Variants of a nanobody against a YbjN domain-containing protein

The target is a YbjN domain-containing protein from Bacteroidales, or possibly one domain of it.

Target sequence: MRQEEIVNEIIKKCGNAEIIPSMGWHFMYNGRNFFYITGKDDGMIRFCIPHLVKADGYDVTQLSEAINDTNRSVKFIKVVKLDCGSVSLNYDHKTSPDETAADIVSHIITALDFASAYLLNKLKRK

Starting nanobody, numbered sequentially along the chain: EVQLLESGGGEVQPGGSLRLSCAASGFISDDSIMSWYRQAPGKQREWVSTIINHGLQLYAESVKGRFTISRDNAKNTLYLQMSSLRAEDTAVYYCAKAAGPNGPLRRESSYAYWGQGTLVTVKP

The predicted pose of the binder on its target:
């Protein structure tokens, strides 16, 4: 699966994509910044929503519980707190020979969007 | 409504450092998309760096590792810390702010508010 094919599906779904040097491709969807992270051709594709929230804006226990609940409840997505204190969401997909970018890109974007809304909703509740 | 004013430019020797400031008259927040651009004499204005979300920092390849973008929301100020300066960094540096959260980060048309610029000269 070629990078160009993935980017074409991003543009088809979201209407935009731009290359960011040494990182990959940035695009906007539903008012959020998404990235398609380019790297080694190892049969893996990574999409992410970086820096969704800052950890220091929340009680430690509240944030840990919200992250754990999201990881338990939402399929495919990893919610991670980075060492810098930012909370990011990742979707990693292992490609197979028979699938196309059209089979997967829209689903990945939709799943990340859902997970971000799920996490944010958990953090509003207090 | 938002007005941006750059400062901190000047002359510096190669290998030197400068910190540029961009004071904003309107409210800025962690959600604001803000960038630095630069324009060397006789060249098109080029993207240098963007800060988005809650502090995600993006850089042009030519400045990565040498420049650091940051902001202080309490002071309504965007910064560009420049180090290891080179002759090719000589330019007028512009601060810019997007009107909203949408659009490409590196395209000038995404930015509704611009400062007047501050000159950085790196001596040969």
């Amino acid at each position: 699966m070629r990078q160009e094919e993935i980017v074409n599906e991003i543009i088809k779904k979201c209407g935009n994509a731009e290359i960011i040097p040494s990182m990959g491709w940035h695009f906007m969807y539903n008012g959020r910044n998404f990235f398609y992270i380019t790297g080694k051709d190892d049969g893996m594709i990574r999409f992410c929503i970086p820096h969704l929230v800052k950890a220091d804006g929340y009680d430690v226990t509240q944030l840990s519980e919200a992250i754990n609940d999201t990881n338990r409840s939402v399929k495919f997505i990893k919610v991670v707190k980075l060492d810098c204190g930012s909370v990011s969401l990742n979707y990693d997909h292992k490609t197979s020979p028979d699938e196309t970018a059209a089979d997967i890109v829209s689903h990945i974007i939709t799943a990340l969007d859902f997970a971000s809304a799920y996490l944010l909703n958990k953090l509003k509740r207090k | 409504e938002v007005q941006l004013l750059e400062s901190g430019g000047g002359e510096v020797q190669p290998g030197g450092s400068l910190r540029l400031s961009c004071a904003a008259s309107g409210f800025i927040s962690d959600d604001s998309i803000m960038s630095w651009y630069r324009q060397a004499p006789g060249k098109q204005r080029e993207w240098v760096s963007t800060i988005i979300n809650h502090g995600l920092q993006l850089y042009a390849e030519s400045v990565k590792g040498r420049f650091t973008i940051s902001r202080d929301n309490a002071k309504n100020t965007l910064y560009l810390q420049m180090s290891s300066l080179r002759a090719e960094d000589t330019a007028v540096y512009y601060c810019a702010k997007a009107a909203g959260p949408n659009g490409p980060l590196r395209r000038e048309s995404s930015y509704a508010y611009w400062g007047q610029g501050t000159l950085v000269t790196v001596k040969p």

The structures and binding effects described here are computed predictions, presumably sensible estimates, and none has been measured.

The first mutant combines H54G and L56F in CDR2 with R106V in CDR3, and is predicted to impair binding. In the starting nanobody, H54 hydrogen bonds to the backbone of target L52 and rests against target V53 and K54, whereas glycine only grazes that area. Valine at 106 keeps a hydrogen bond from its backbone to target E18, but loses arginine's packing against E18 and its bond to the backbone of target I19. Phenylalanine at 56 trades contact with target H51 for M23. The losses at 54 and 106 are plausible causes, though this mutant cannot separate the edits. The starting sequence remains the best design so far.

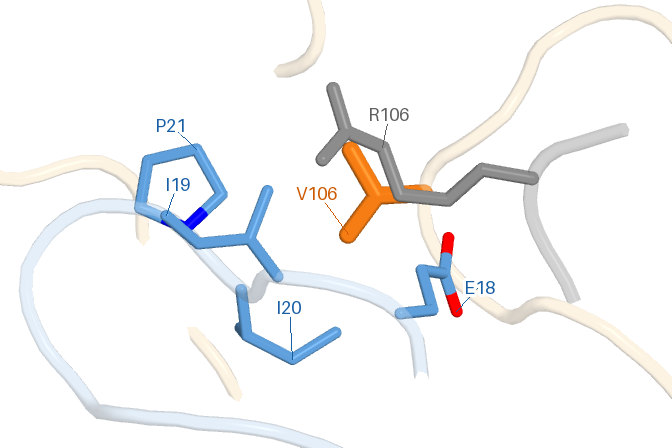
R106V beside target E18, I19, I20 and P21, with the old side chain in gray, the new one in orange and target residues in blue. Only one of the repeated predictions is pictured each time, with dashes for its possible hydrogen bonds; the text follows the consensus of the predictions, so the two can differ.

P104L, a single edit in CDR3, is predicted to improve binding. The proline makes only glancing contact with target E18, while leucine lies against both N16 and E18. Its longer side chain probably covers surface that the compact proline ring cannot reach. Binder R106 loses its packing against target P21, but the balance is favorable, and P104L is carried into the best design so far.

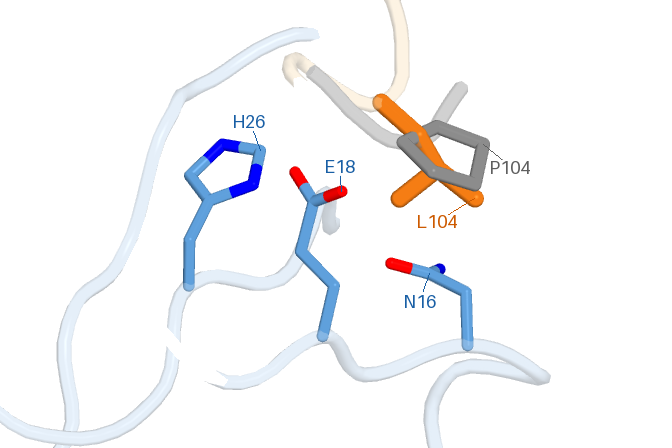
P104L with target N16, E18 and H26.

Next comes R106G, which is predicted to impair binding severely. Arginine here lies along target E18 and I20, in a strand, and forms hydrogen bonds with E18 and the backbone of I19. With glycine, the nanobody can no longer be placed reliably on the target. Glycine offers no side chain for packing and makes a loop more flexible, so it may also unsettle the backbone bond to the target.

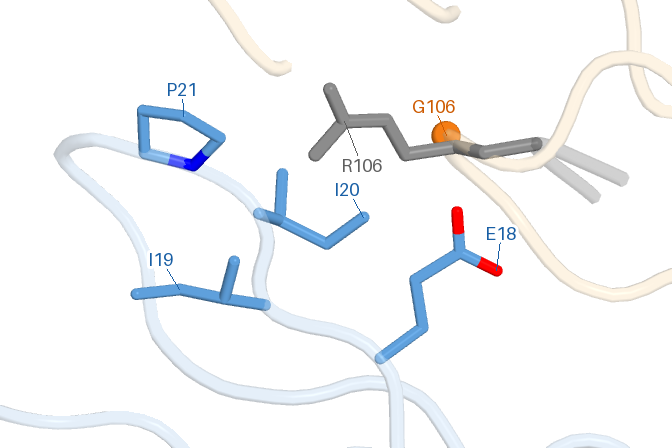
R106G with target E18, I19, I20 and P21.

Made on its own, H54G is predicted to impair binding. The histidine ring sits against target V53 and K54 in the best design so far, and glycine leaves just faint contact with target H51 and S86. The neighbors change too: binder I52 loses its packing against target N33, and binder N53 loses its hydrogen bonds to target N33 and P50. New contacts from binder D30 and N102 apparently do not compensate. The ring may therefore help hold this stretch of CDR2 in position.

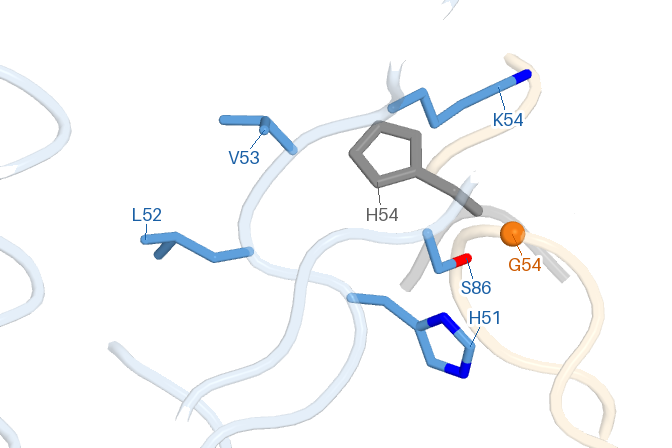
H54G among target H51, L52, V53, K54 and S86.

For the mutant carrying I52N, N53Y and R106S, the prediction is greatly impaired binding. Before the edits, binder I52 rests on target N33 and F35, and binder N53 hydrogen bonds with target N33, P50 and H51. The mutant makes the first position polar and the second bulky, and removes the long arginine side chain from beside target E18 and I20. No trustworthy arrangement of the complex emerges. Disturbing CDR2 and CDR3 together is a likely reason, but each edit's share is unknown.

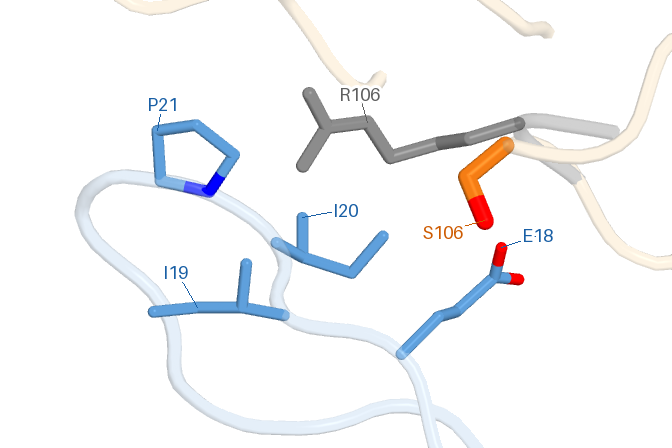
R106S, overlaid on the earlier design's pose, with target E18, I19, I20 and P21.

L58V, G103Y and L105H together are predicted to impair binding sharply. Binder L58 normally meets a hydrophobic patch formed by target I20, M23 and F35. In CDR3, G103 passes lightly over target H26 and M28, while L105 leans on target E18 and H26 and bonds to E18 through its backbone. The mutant's position is too uncertain to read new contacts from. Tyrosine might crowd the loop, and histidine might be a poor substitute for a nonpolar leucine, but neither is tested alone here.

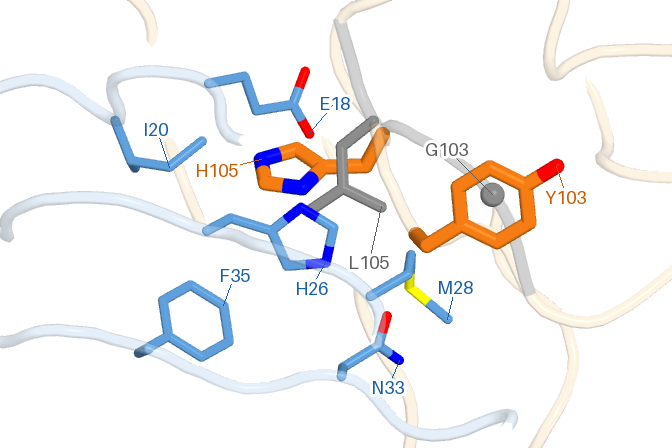
G103Y and L105H, overlaid on the earlier design's pose, with target E18, I20, H26, M28, N33 and F35.

Another mutant brings together D30E in CDR1 with N53S and Y59N in CDR2, and is predicted to impair binding. Binder D30 forms a salt bridge with target K54, which fades to a marginal contact with glutamate despite the identical charge. Serine at 53 retains the hydrogen bond to target N33 but gives up those to P50 and H51. Position 59 only skims target P21 with either residue. The lost bonds suggest that these polar contacts depend on side chain length and geometry as well as chemical type.

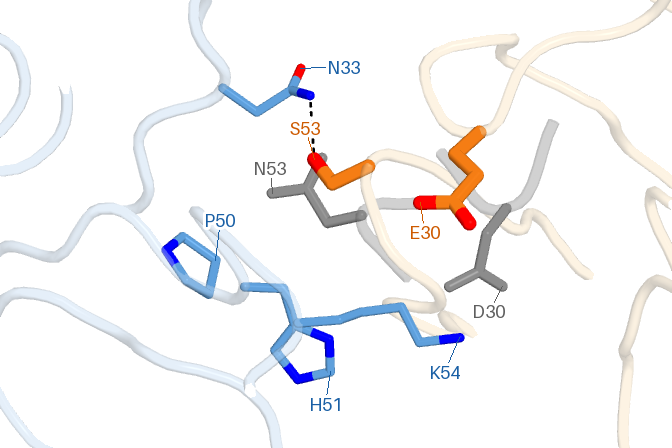
N53S and D30E with target N33, P50, H51 and K54.

The single CDR3 edit R107G is predicted to impair binding by a wide margin. The contacts do not explain this: arginine and glycine both make minimal contact with target E18, and binder H54 even gains packing against target H51. One possibility is that the arginine supports the shape of CDR3.

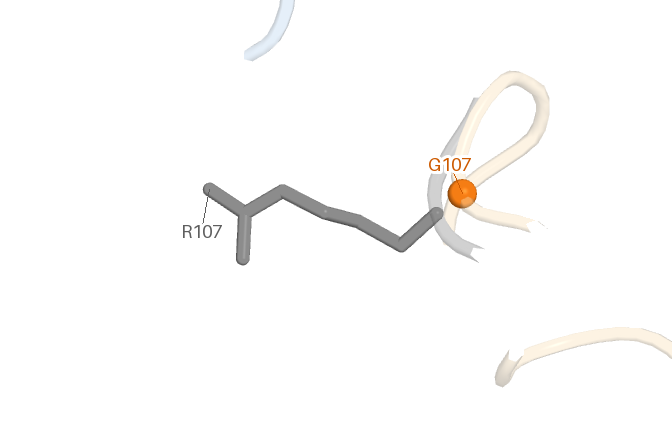
R107G, with no target residue near enough to be drawn.

With L58G, L104E and R106L, binding is predicted to be heavily impaired. Glycine at 58 only brushes the hydrophobic patch that leucine covered. Glutamate at 104 gives up the packing against target N16 and E18 and brings a negative charge near E18, which could be repulsive. Leucine at 106 retains just the backbone bond to target E18. The whole nanobody shifts, making new contacts around target P50 and H51 while losing the salt bridge to target K54 and the contacts of binder I52 and N53 with target N33. The P104L mutant is still the best design so far.

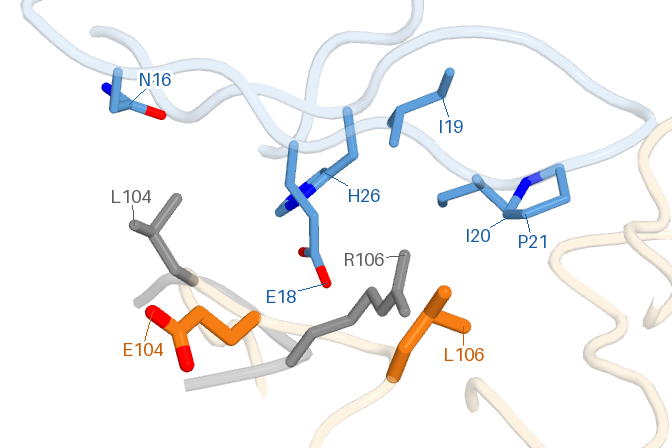
R106L and L104E with target N16, E18, I19, I20, P21 and H26.

The combination of L56F, N102G and L104P, which restores the original proline, is predicted to improve binding. Phenylalanine keeps leucine's contacts with target F35, P50 and H51, reaches M23 as well, and bonds to H51 through its backbone. Binder N53 and H54 also gain hydrogen bonds to target H51. CDR3, meanwhile, gives up contact: position 102 no longer sits snugly against target M28 and G31, nor 104 against N16 and E18.

A reasonable reading is that the aromatic ring fills the hydrophobic surface better and settles CDR2 against the target's P50 and H51 loop. Still, L56F is not isolated here, and it was also part of the unfavorable first mutant, so the credit belongs to the combination. This becomes the best design so far, with all three edits carried forward.

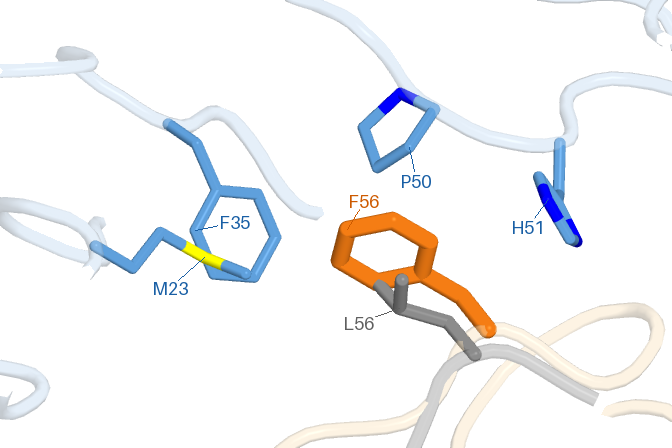
L56F with target M23, F35, P50 and H51.

On this background, H54Q is predicted to impair binding drastically. The histidine now nestles against target H51, V53 and K54, hydrogen bonds to the backbone of L52, and uses its own backbone to bond with target H51 and S86. Glutamine can also form hydrogen bonds, yet it yields no dependable model of the complex. Taken with H54G, this suggests that the site favors the flat ring and its particular bonding geometry.

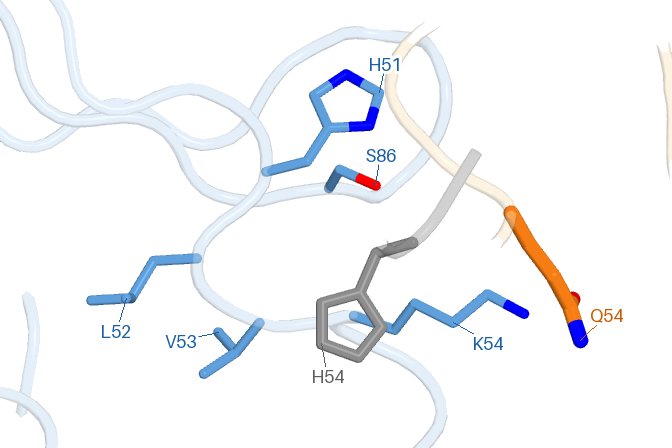
H54Q, overlaid on the earlier design's pose, with target H51, L52, V53, K54 and S86.

Three CDR2 edits, N53G, F56L and L58I, are jointly predicted to impair binding strongly. They remove the asparagine that bonds to target N33 and the backbone of P50 and H51, take away the ring that reaches target M23, and change the branching of the side chain over target I20, M23 and F35. Where this mutant would sit is unclear. Since leucine at 56 was compatible with a well-defined complex earlier, that edit seems unlikely to be the whole cause, and the loss of binder N53 is a plausible contributor.

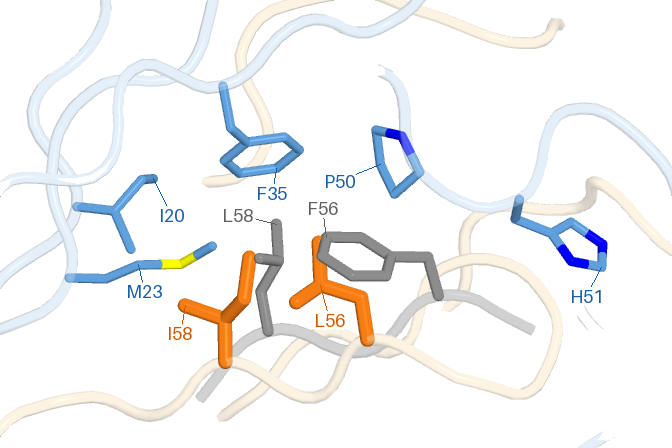
F56L and L58I with target I20, M23, F35, P50 and H51.

L105W in CDR3 is predicted to impair binding substantially. The leucine rests against target H26 while its backbone hydrogen bonds to target E18. With tryptophan, the prediction does not settle on a convincing binding position. The much larger side chain may not fit while the backbone stays close enough to keep that bond.

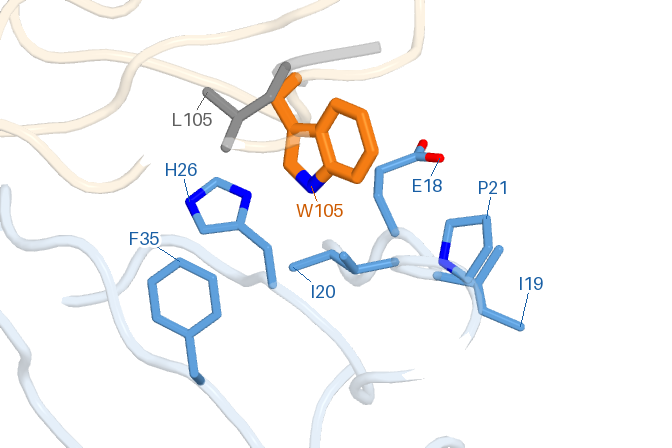
L105W with target E18, I19, I20, P21, H26 and F35.

L58V by itself is predicted to leave binding essentially unchanged. Valine touches the same target residues as leucine, I20, M23 and F35, so the patch seems to accept a somewhat smaller hydrophobic side chain. This also points toward G103Y, L105H or both as the trouble in the earlier mutant containing L58V, although the background differs. The best design so far keeps its leucine.

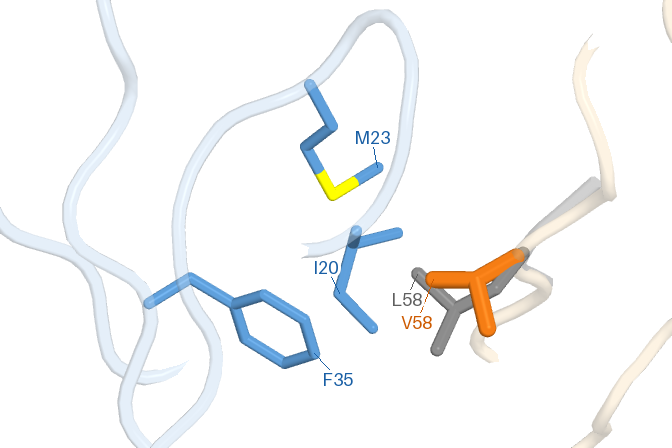
L58V with target I20, M23 and F35.

The edit F56R is predicted to impair binding greatly. Phenylalanine lies among target M23, F35, P50 and H51, a largely nonpolar surface, and with arginine there is no credible placement of the nanobody. Both leucine and phenylalanine can occupy this site, so the likely problem is burying a charged group where it has no acidic partner.

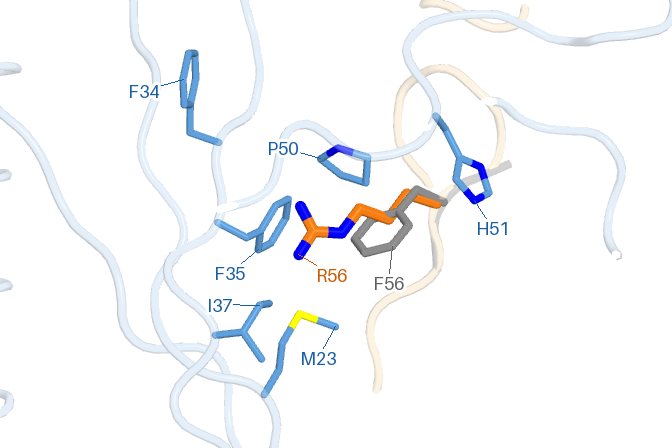
F56R, overlaid on the earlier design's pose, with target M23, F34, F35, I37, P50 and H51.

The best design overall differs from the start by L56F and N102G, with position 104 back at proline. It is predicted to bind far better than the starting nanobody, and its interface is modelled with confidence.

Final sequence: EVQLLESGGGEVQPGGSLRLSCAASGFISDDSIMSWYRQAPGKQREWVSTIINHGFQLYAESVKGRFTISRDNAKNTLYLQMSSLRAEDTAVYYCAKAAGPGGPLRRESSYAYWGQGTLVTVKP

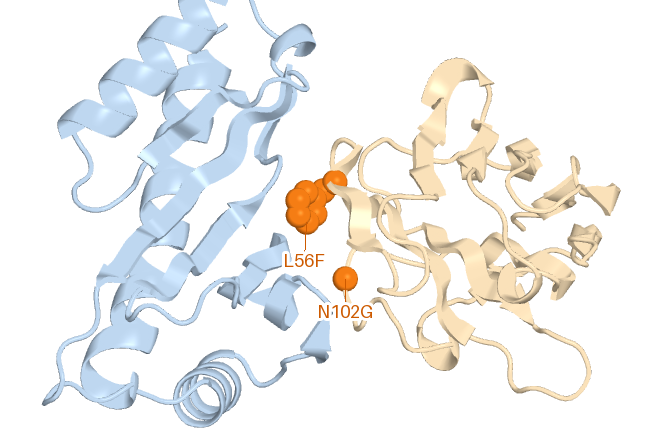
The whole final complex, with the target in pale blue, the binder in pale orange and the side chains that differ from the start as orange spheres.

Against this target, the predictions favor a CDR2 that combines hydrophobic cover with well-placed hydrogen bonds. Binder I52, F56 and L58 gather around target F35, with F56 and L58 also reaching M23. Position 56 suits a nonpolar side chain, phenylalanine in the best combination, and position 58 takes leucine or valine about equally well. Asparagine at 53 and histidine at 54 tie the loop to target N33 and the stretch from P50 to K54. Around them, binder D30 pairs with target K54, and the framework residues W47 and K64 meet target P21 and S22, respectively.

In CDR3, the predictions favor leucine at 105 and arginine at 106, whose backbones bond to target E18 while their side chains cover target H26, I20 and P21. They also favor keeping binder R107 despite its slight contact, whereas close packing from 102 and 104 appears dispensable. The clearest things to avoid are arginine at 56, glycine or glutamine at 54, tryptophan at 105, and glycine at 106 or 107. Mutants that replace binder N53 or strip the side chain from 58 also fare poorly, though always in company with other edits.